Q: The target is the thiosulfate oxidation carrier protein SoxY from an unclassified Bradyrhizobium.

Target sequence: MDLVKQLTGKTPTASDRLHLVMPRSFPNGYTVPLTLAIDSPMTEADHVRHVSVLAPRNPLIEVATFHFLPQRSEPRVSTRIRLAEPQYVLAMAEMNDGTLLMTETWVEVATNGCK

Starting minibinder: QTAKEEIKEFSDVYIGKYNEDNGATPYFSPEEKNKYIGMIIKDKNGKIRKRITFVLKEDVEIDEELLKEILKKLKEIIKELEQ

Modelled complex:
Amino acid sequence: MDLVKQLTGKTPTASDRLHLVMPRSFPNGYTVPLTLAIDSPMTEADHVRHVSVLAPRNPLIEVATFHFLPQRSEPRVSTRIRLAEPQYVLAMAEMNDGTLLMTETWVEVATNGCK
Amino acid sequence: QTAKEEIKEFSDVYIGKYNEDNGATPYFSPEEKNKYIGMIIKDKNGKIRKRITFVLKEDVEIDEELLKEILKKLKEIIKELEQ
């Protein structure tokens, strides 16, 4: 929570509209699968602007930021990220009205595979 | 100067699918068909400051109008980083 406030100046809301799906355990931290989904119709009145993925134990805490455009984007991403060690991975979504949504999940990875 | 040319003047800009241009091994998913326009912003020493990816539907044409919209957002992000 404090990390998100330090990065954004806002207090995020834990939300079941923002879905972060990662394996509970993965054999290495090099290419860990990640799926993001945001419950949104992606209209001008109701859309996600961007989602950041944070890994507090990585050298670069902000792993990636995904930007979405209403009418041009589906509100989902399937990709892979690098994790330096076992940690909680956080997703943080800014909605078009300025609301900041947050969720987190624990990911166990082997520490000898990735830096 | 076109928007595409202006965007490419930013460091390490790429256009790809499934983050293929990020060097990550793609996770195979037959359902994921997004297009991506990605950018890595580095400081003067070459250290990565920010990794930005625009996510687009598979059927969206990457035309000048879209690139102008993306360029506007990139300039806003860069201005925020310089503060």

A: All structures and outcomes here are model predictions, and none has been checked by experiment.

Q: What does I77→L do in the binder's second helix?

A: The calculation rates it about level with the start, which remains the running best. Isoleucine rests against the target's H67, while leucine only grazes it, so a snug fit here seems to matter little.

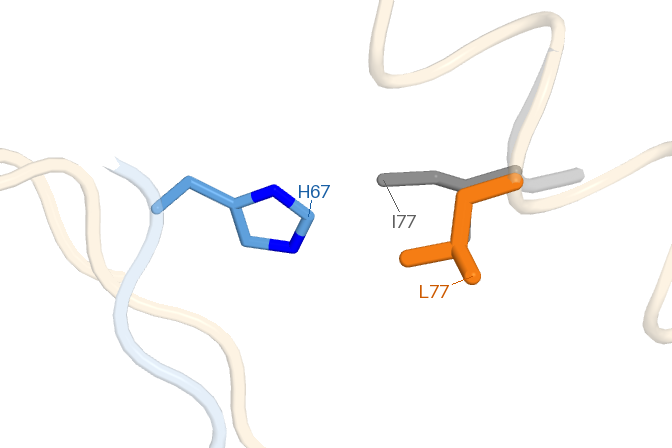
I77→L beside the target's H67, with the old side chain gray, the new one orange and target residues blue. The close-ups each come from a single predicted structure, whose polar contacts are dashed; the discussion ignores those that don't recur across predictions.

Q: And T53→I, in the binder's second strand?

A: This mutant outperforms the start in silico and becomes the running best. Both residues pair their backbone with the target's T65 and H67 and lie against F66. Replacing a hydroxyl with hydrocarbon probably suits that aromatic neighbor. In a binder loop, P26 also gains contact with the target's T79 and I81, and T25 hydrogen-bonds to the backbone of R82.

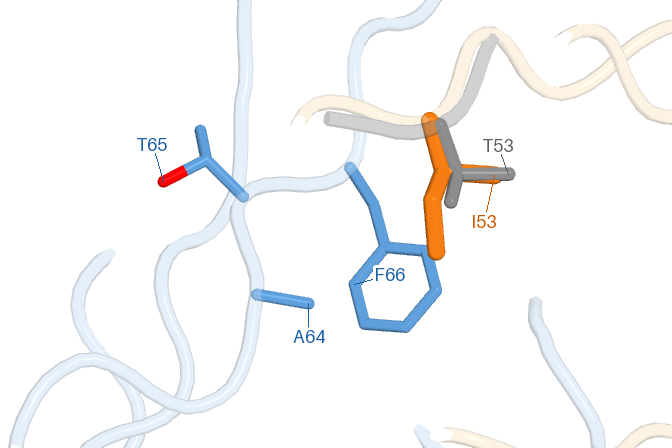
T53→I with the target's A64, T65 and F66.

Q: What about P26→I in that loop, together with V55→R in the second strand?

A: The pair is disfavored by the calculation and is dropped. Proline touches the target's A64, F66, T79 and I81, whereas isoleucine reaches only A64. Valine sits against the target's F66, F68 and V77. Arginine keeps F68 and the backbone bonds but leaves F66 and V77 for E74 and R76, bonding to the R76 backbone while bringing like charges together. Lost nonpolar contact and repulsion are plausible costs, though neither substitution can be blamed separately.

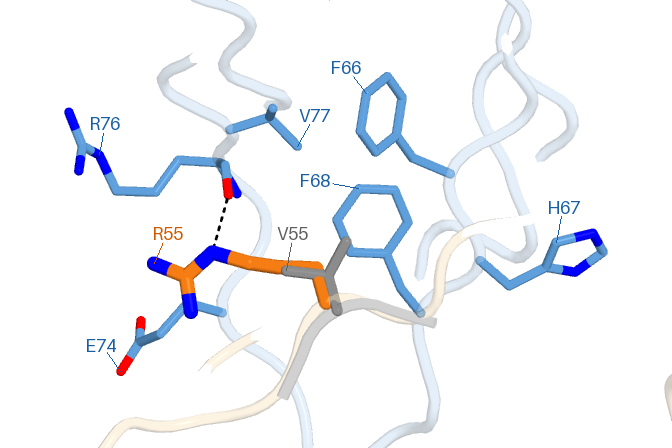
V55→R with the target's F66, H67, F68, E74, R76 and V77.

Q: How does E20→L, in a binder loop, compare?

A: It makes no appreciable difference in silico, so the running best stands. Neither side chain has a lasting contact with the target. Elsewhere, the binder's R51 gains a hydrogen bond to the backbone of the target's V63, and P26 loses touch with the target's I81.

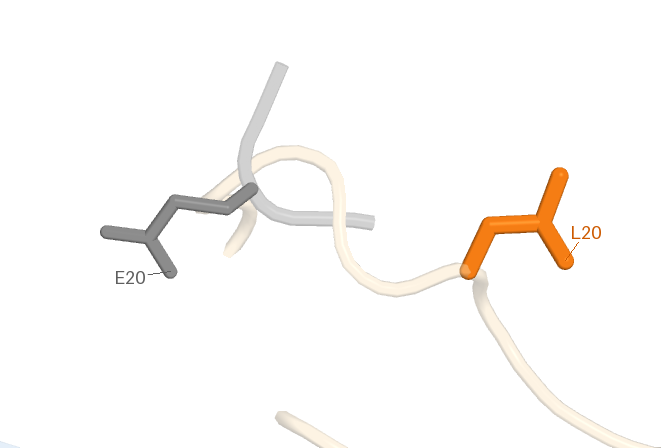
E20→L, with the old binder laid onto the new pose and no target residue close enough to draw.

Q: What happens with E32→D, also in a loop?

A: The calculation favors it, making this the new running best. Both acids hydrogen-bond to the backbone of the target's S78, but the shorter aspartate also nestles against that residue. It may hold the same bond with less flexibility, although the binder's T25 loses its bond to the target's R82.

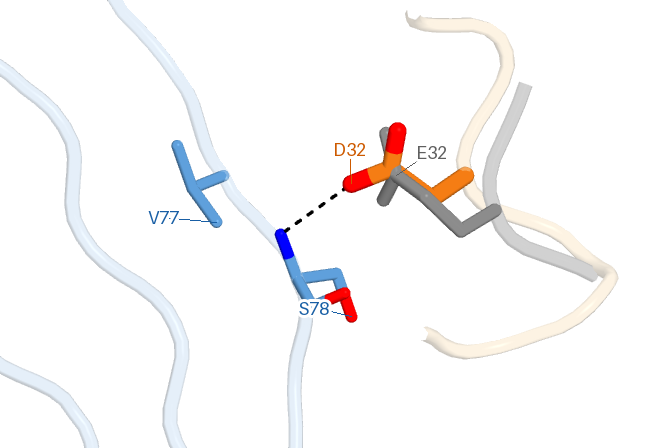
E32→D with the target's V77 and S78.

Q: And the nearby loop substitution F28→Q?

A: It underperforms the running best in silico and is set aside. Phenylalanine covers the target's F66, V77 and T79, while glutamine merely brushes S78. A polar amide is probably a poor match for this largely nonpolar patch.

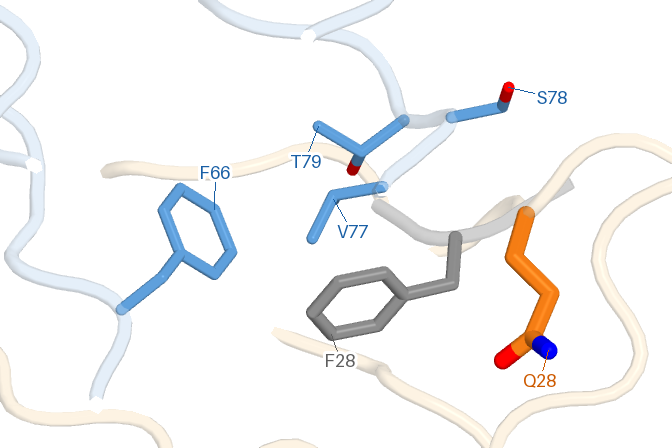
F28→Q with the target's F66, V77, S78 and T79.

Q: How do R51→M and V55→F fare together in the second strand?

A: They are strongly disfavored by the calculation, and neither is kept. Methionine preserves arginine's contact with the target's A64 and backbone pairing with T65. Phenylalanine likewise keeps valine's partners, including F66, F68 and V77. The binder's N34 loses its bond to the backbone of the target's R76, but the contacts hardly explain so large a drop. Crowding at 55 or the lost charge at 51 could contribute.

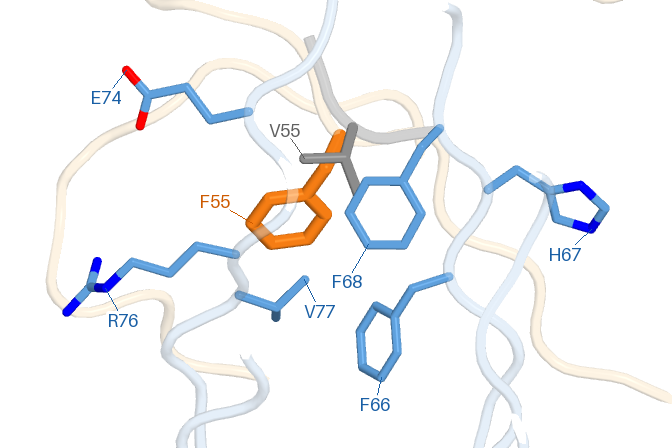
V55→F with the target's F66, H67, F68, E74, R76 and V77.

Q: What about R51→L with L56→Y, on the same strand?

A: This mutant falls far below the running best in silico and is discarded. Beforehand, R51 meets the target's A64 and T65, and L56 lightly touches L69, R72 and S73. Afterward, the complex cannot be placed reliably, so there are no new contacts to interpret and no way to divide the blame.

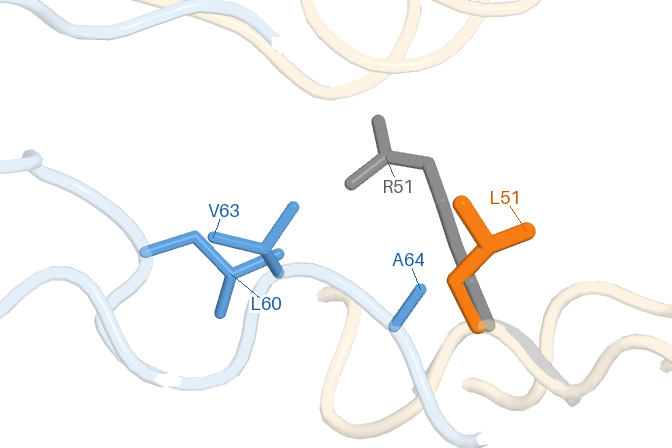
R51→L with the target's L60, V63 and A64.

Q: What does K57→P do in the loop just past that strand?

A: The calculation disfavors it heavily, so lysine stays. Lysine hydrogen-bonds to the backbone of the target's Q71, pairs its own backbone with R72, and lies along R72, S73 and E74. Proline loses those bonds and the E74 contact, and the binder's V60 comes away from R72. Proline has neither a backbone NH nor a long, charged side chain, which likely explains why it cannot hold this target loop.

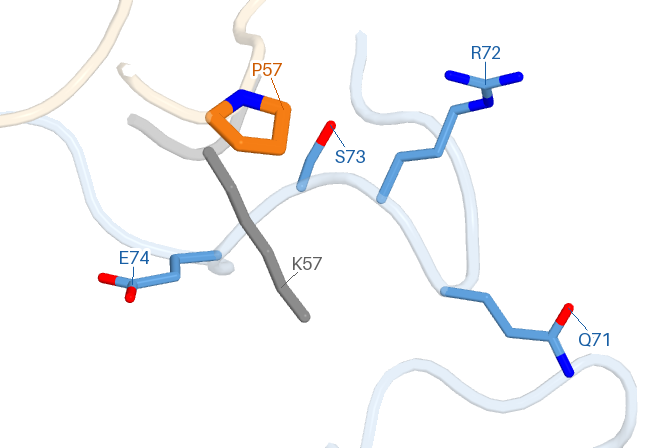
K57→P with the target's Q71, R72, S73 and E74.

Q: And R51→F combined with its strand neighbor I52→L?

A: The combination underperforms by a wide margin in silico and is not carried forward. Phenylalanine retains the target's A64 and T65 and adds L60. Leucine settles against the target's H67, which isoleucine only skims. The added contact does not account for the result, but once again the mutant lacks arginine at 51.

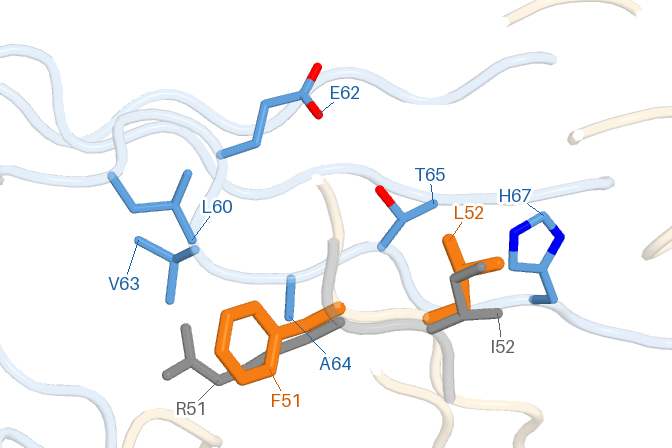
R51→F and I52→L with the target's L60, E62, V63, A64, T65 and H67.

Q: How does the loop substitution F28→K fare?

A: It is disfavored by the calculation, and the running best keeps phenylalanine. The ring's contacts with the target's F66, V77 and T79 disappear, and lysine finds no stable partner. As with glutamine, a water-loving side chain seems ill suited to this patch.

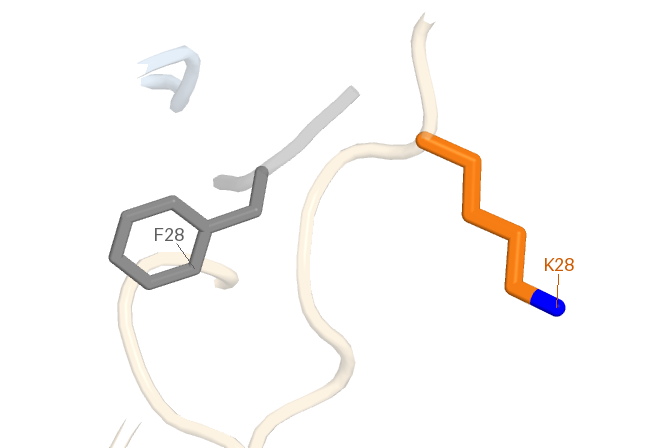
F28→K, with the old binder laid onto the new pose and no target residue near enough to show.

Q: What comes of I7→L in the first helix plus E31→D in a loop?

A: Together they outperform the running best in silico, and both are carried forward. Neither position touches the target consistently, before or after, so contacts do not explain the gain. Leucine generally suits helices and aspartate often suits turns, so the binder's own fold may benefit, but neither can be credited alone.

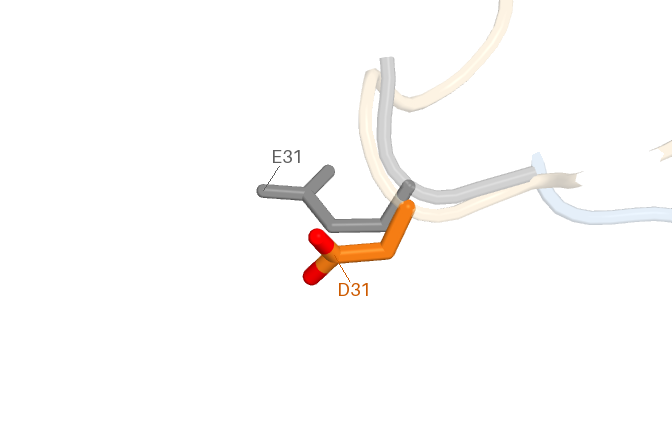
E31→D, with no target residue close enough to draw.

Q: And L66→Y in the second helix?

A: The calculation strongly disfavors it, so leucine is retained. Leucine leans on the target's R72, and tyrosine touches both R72 and L69. The binder's K73 loses contact with L69, while its S29 gains bonds to the target's T79 and R80 and its D31 forms a salt bridge with R80. These gains leave the drop unexplained, though the bulky ring may disturb how the helix sits.

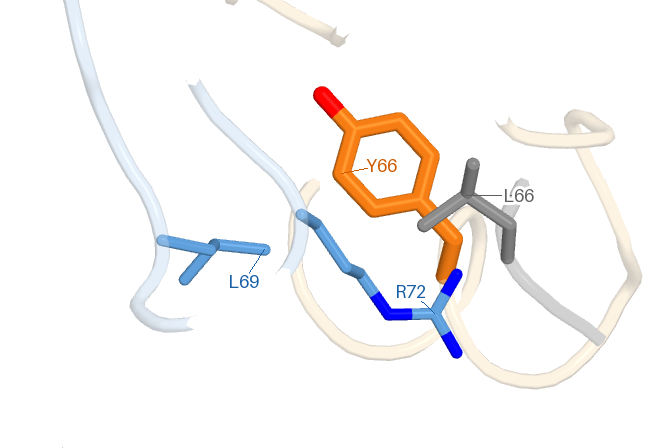
L66→Y with the target's L69 and R72.

Q: What about F28→P in the loop with I70→V in the second helix?

A: The result is roughly a tie in silico, and the running best is unchanged. Proline gives up phenylalanine's contacts with the target's F66, V77 and T79, and valine loses isoleucine's faint touch on L69. The ring is therefore not indispensable in this combination. Proline might compensate by stiffening the loop without adding a polar group, but valine's contribution is unknown.

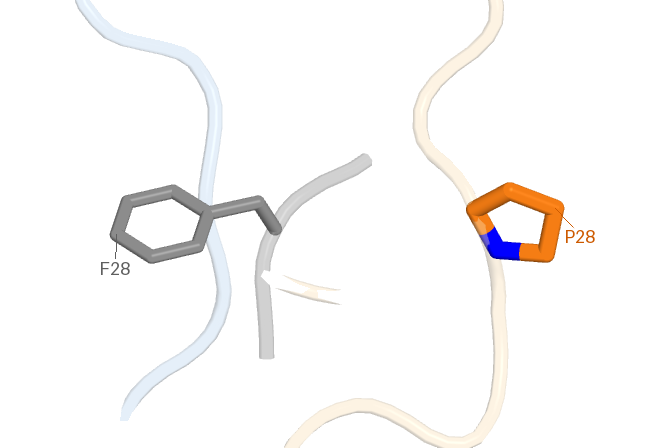
F28→P, with the old binder laid onto the new pose and no target residue within drawing range.

Q: What does Y36→L do in the binder's first strand?

A: It underperforms in silico and is left behind. Tyrosine only just reaches the target's V77 and S78, and leucine makes no persistent contact. So light a touch may not be the whole explanation, and the ring could also support the neighboring binder loop.

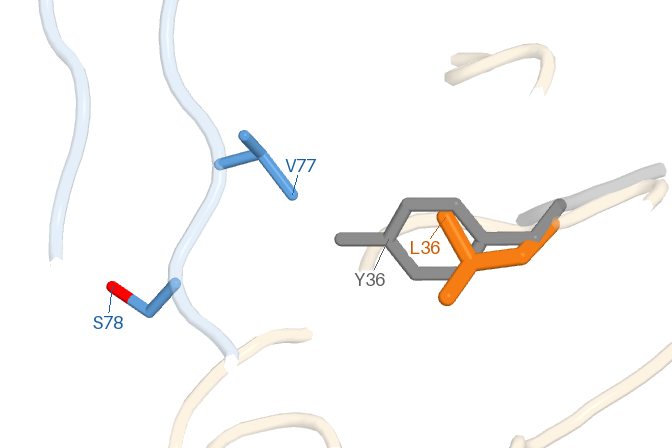
Y36→L with the target's V77 and S78.

Q: And R51→L by itself, in the second strand?

A: It is disfavored by the calculation, so arginine stays. Leucine keeps both the contact with the target's A64 and the backbone pairing with T65, leaving no visible cause. Arginine's charge or exposure to water may matter. The loss is smaller than with L56→Y alongside, which hints that tyrosine adds a cost, although the two mutants come from different running bests.

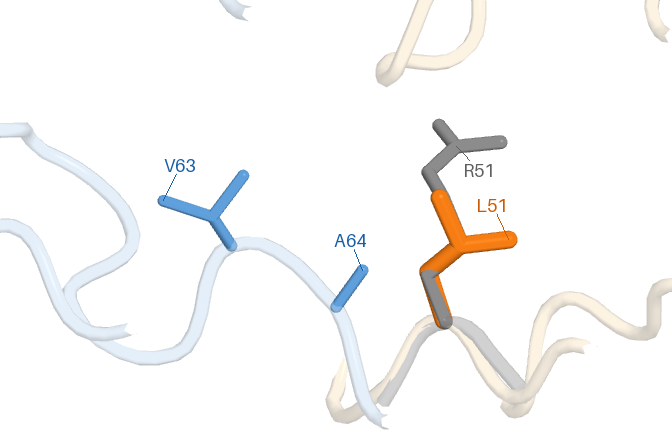
R51→L with the target's V63 and A64.

Q: Which design is the overall best?

A: It combines I7→L, E31→D, E32→D and T53→I. It far outperforms the start in silico, and its interface is predicted with confidence.

Final sequence: QTAKEELKEFSDVYIGKYNEDNGATPYFSPDDKNKYIGMIIKDKNGKIRKRIIFVLKEDVEIDEELLKEILKKLKEIIKELEQ

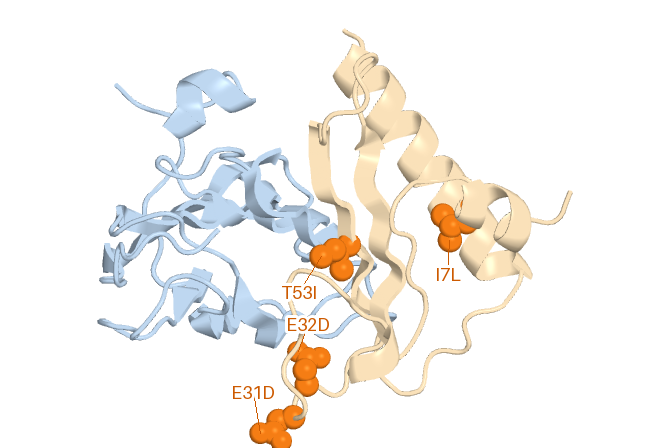
The whole final complex, with the target pale blue, the binder pale orange and side chains that differ from the start as orange spheres.

Q: What does this target want from a binder?

A: The predictions favor a strand whose residues 51, 53 and 55 pair through the backbone with the target's T65 and H67. Its nonpolar side chains cover the patch around the target's F66, with isoleucine preferred over threonine at 53. Valine is the safest choice at 55, though larger residues appear only in double mutants. Arginine is favored at 51, where every mutant with a nonpolar replacement does worse.

Beside that strand, the binder's F28 covers the target's F66, V77 and T79, while the short acid D32 and the amide N34 bond to the backbone of S78 and R76. The binder's K57 holds the target loop from Q71 to E74. Its K50 and E69 form salt bridges with the target's E62 and R72, although neither is varied here.

The calculations argue against glutamine or lysine at binder position 28, proline at 57, tyrosine at 66 and leucine at 36. They also show that extra contacts need not improve a design, while conservative substitutions away from the target can.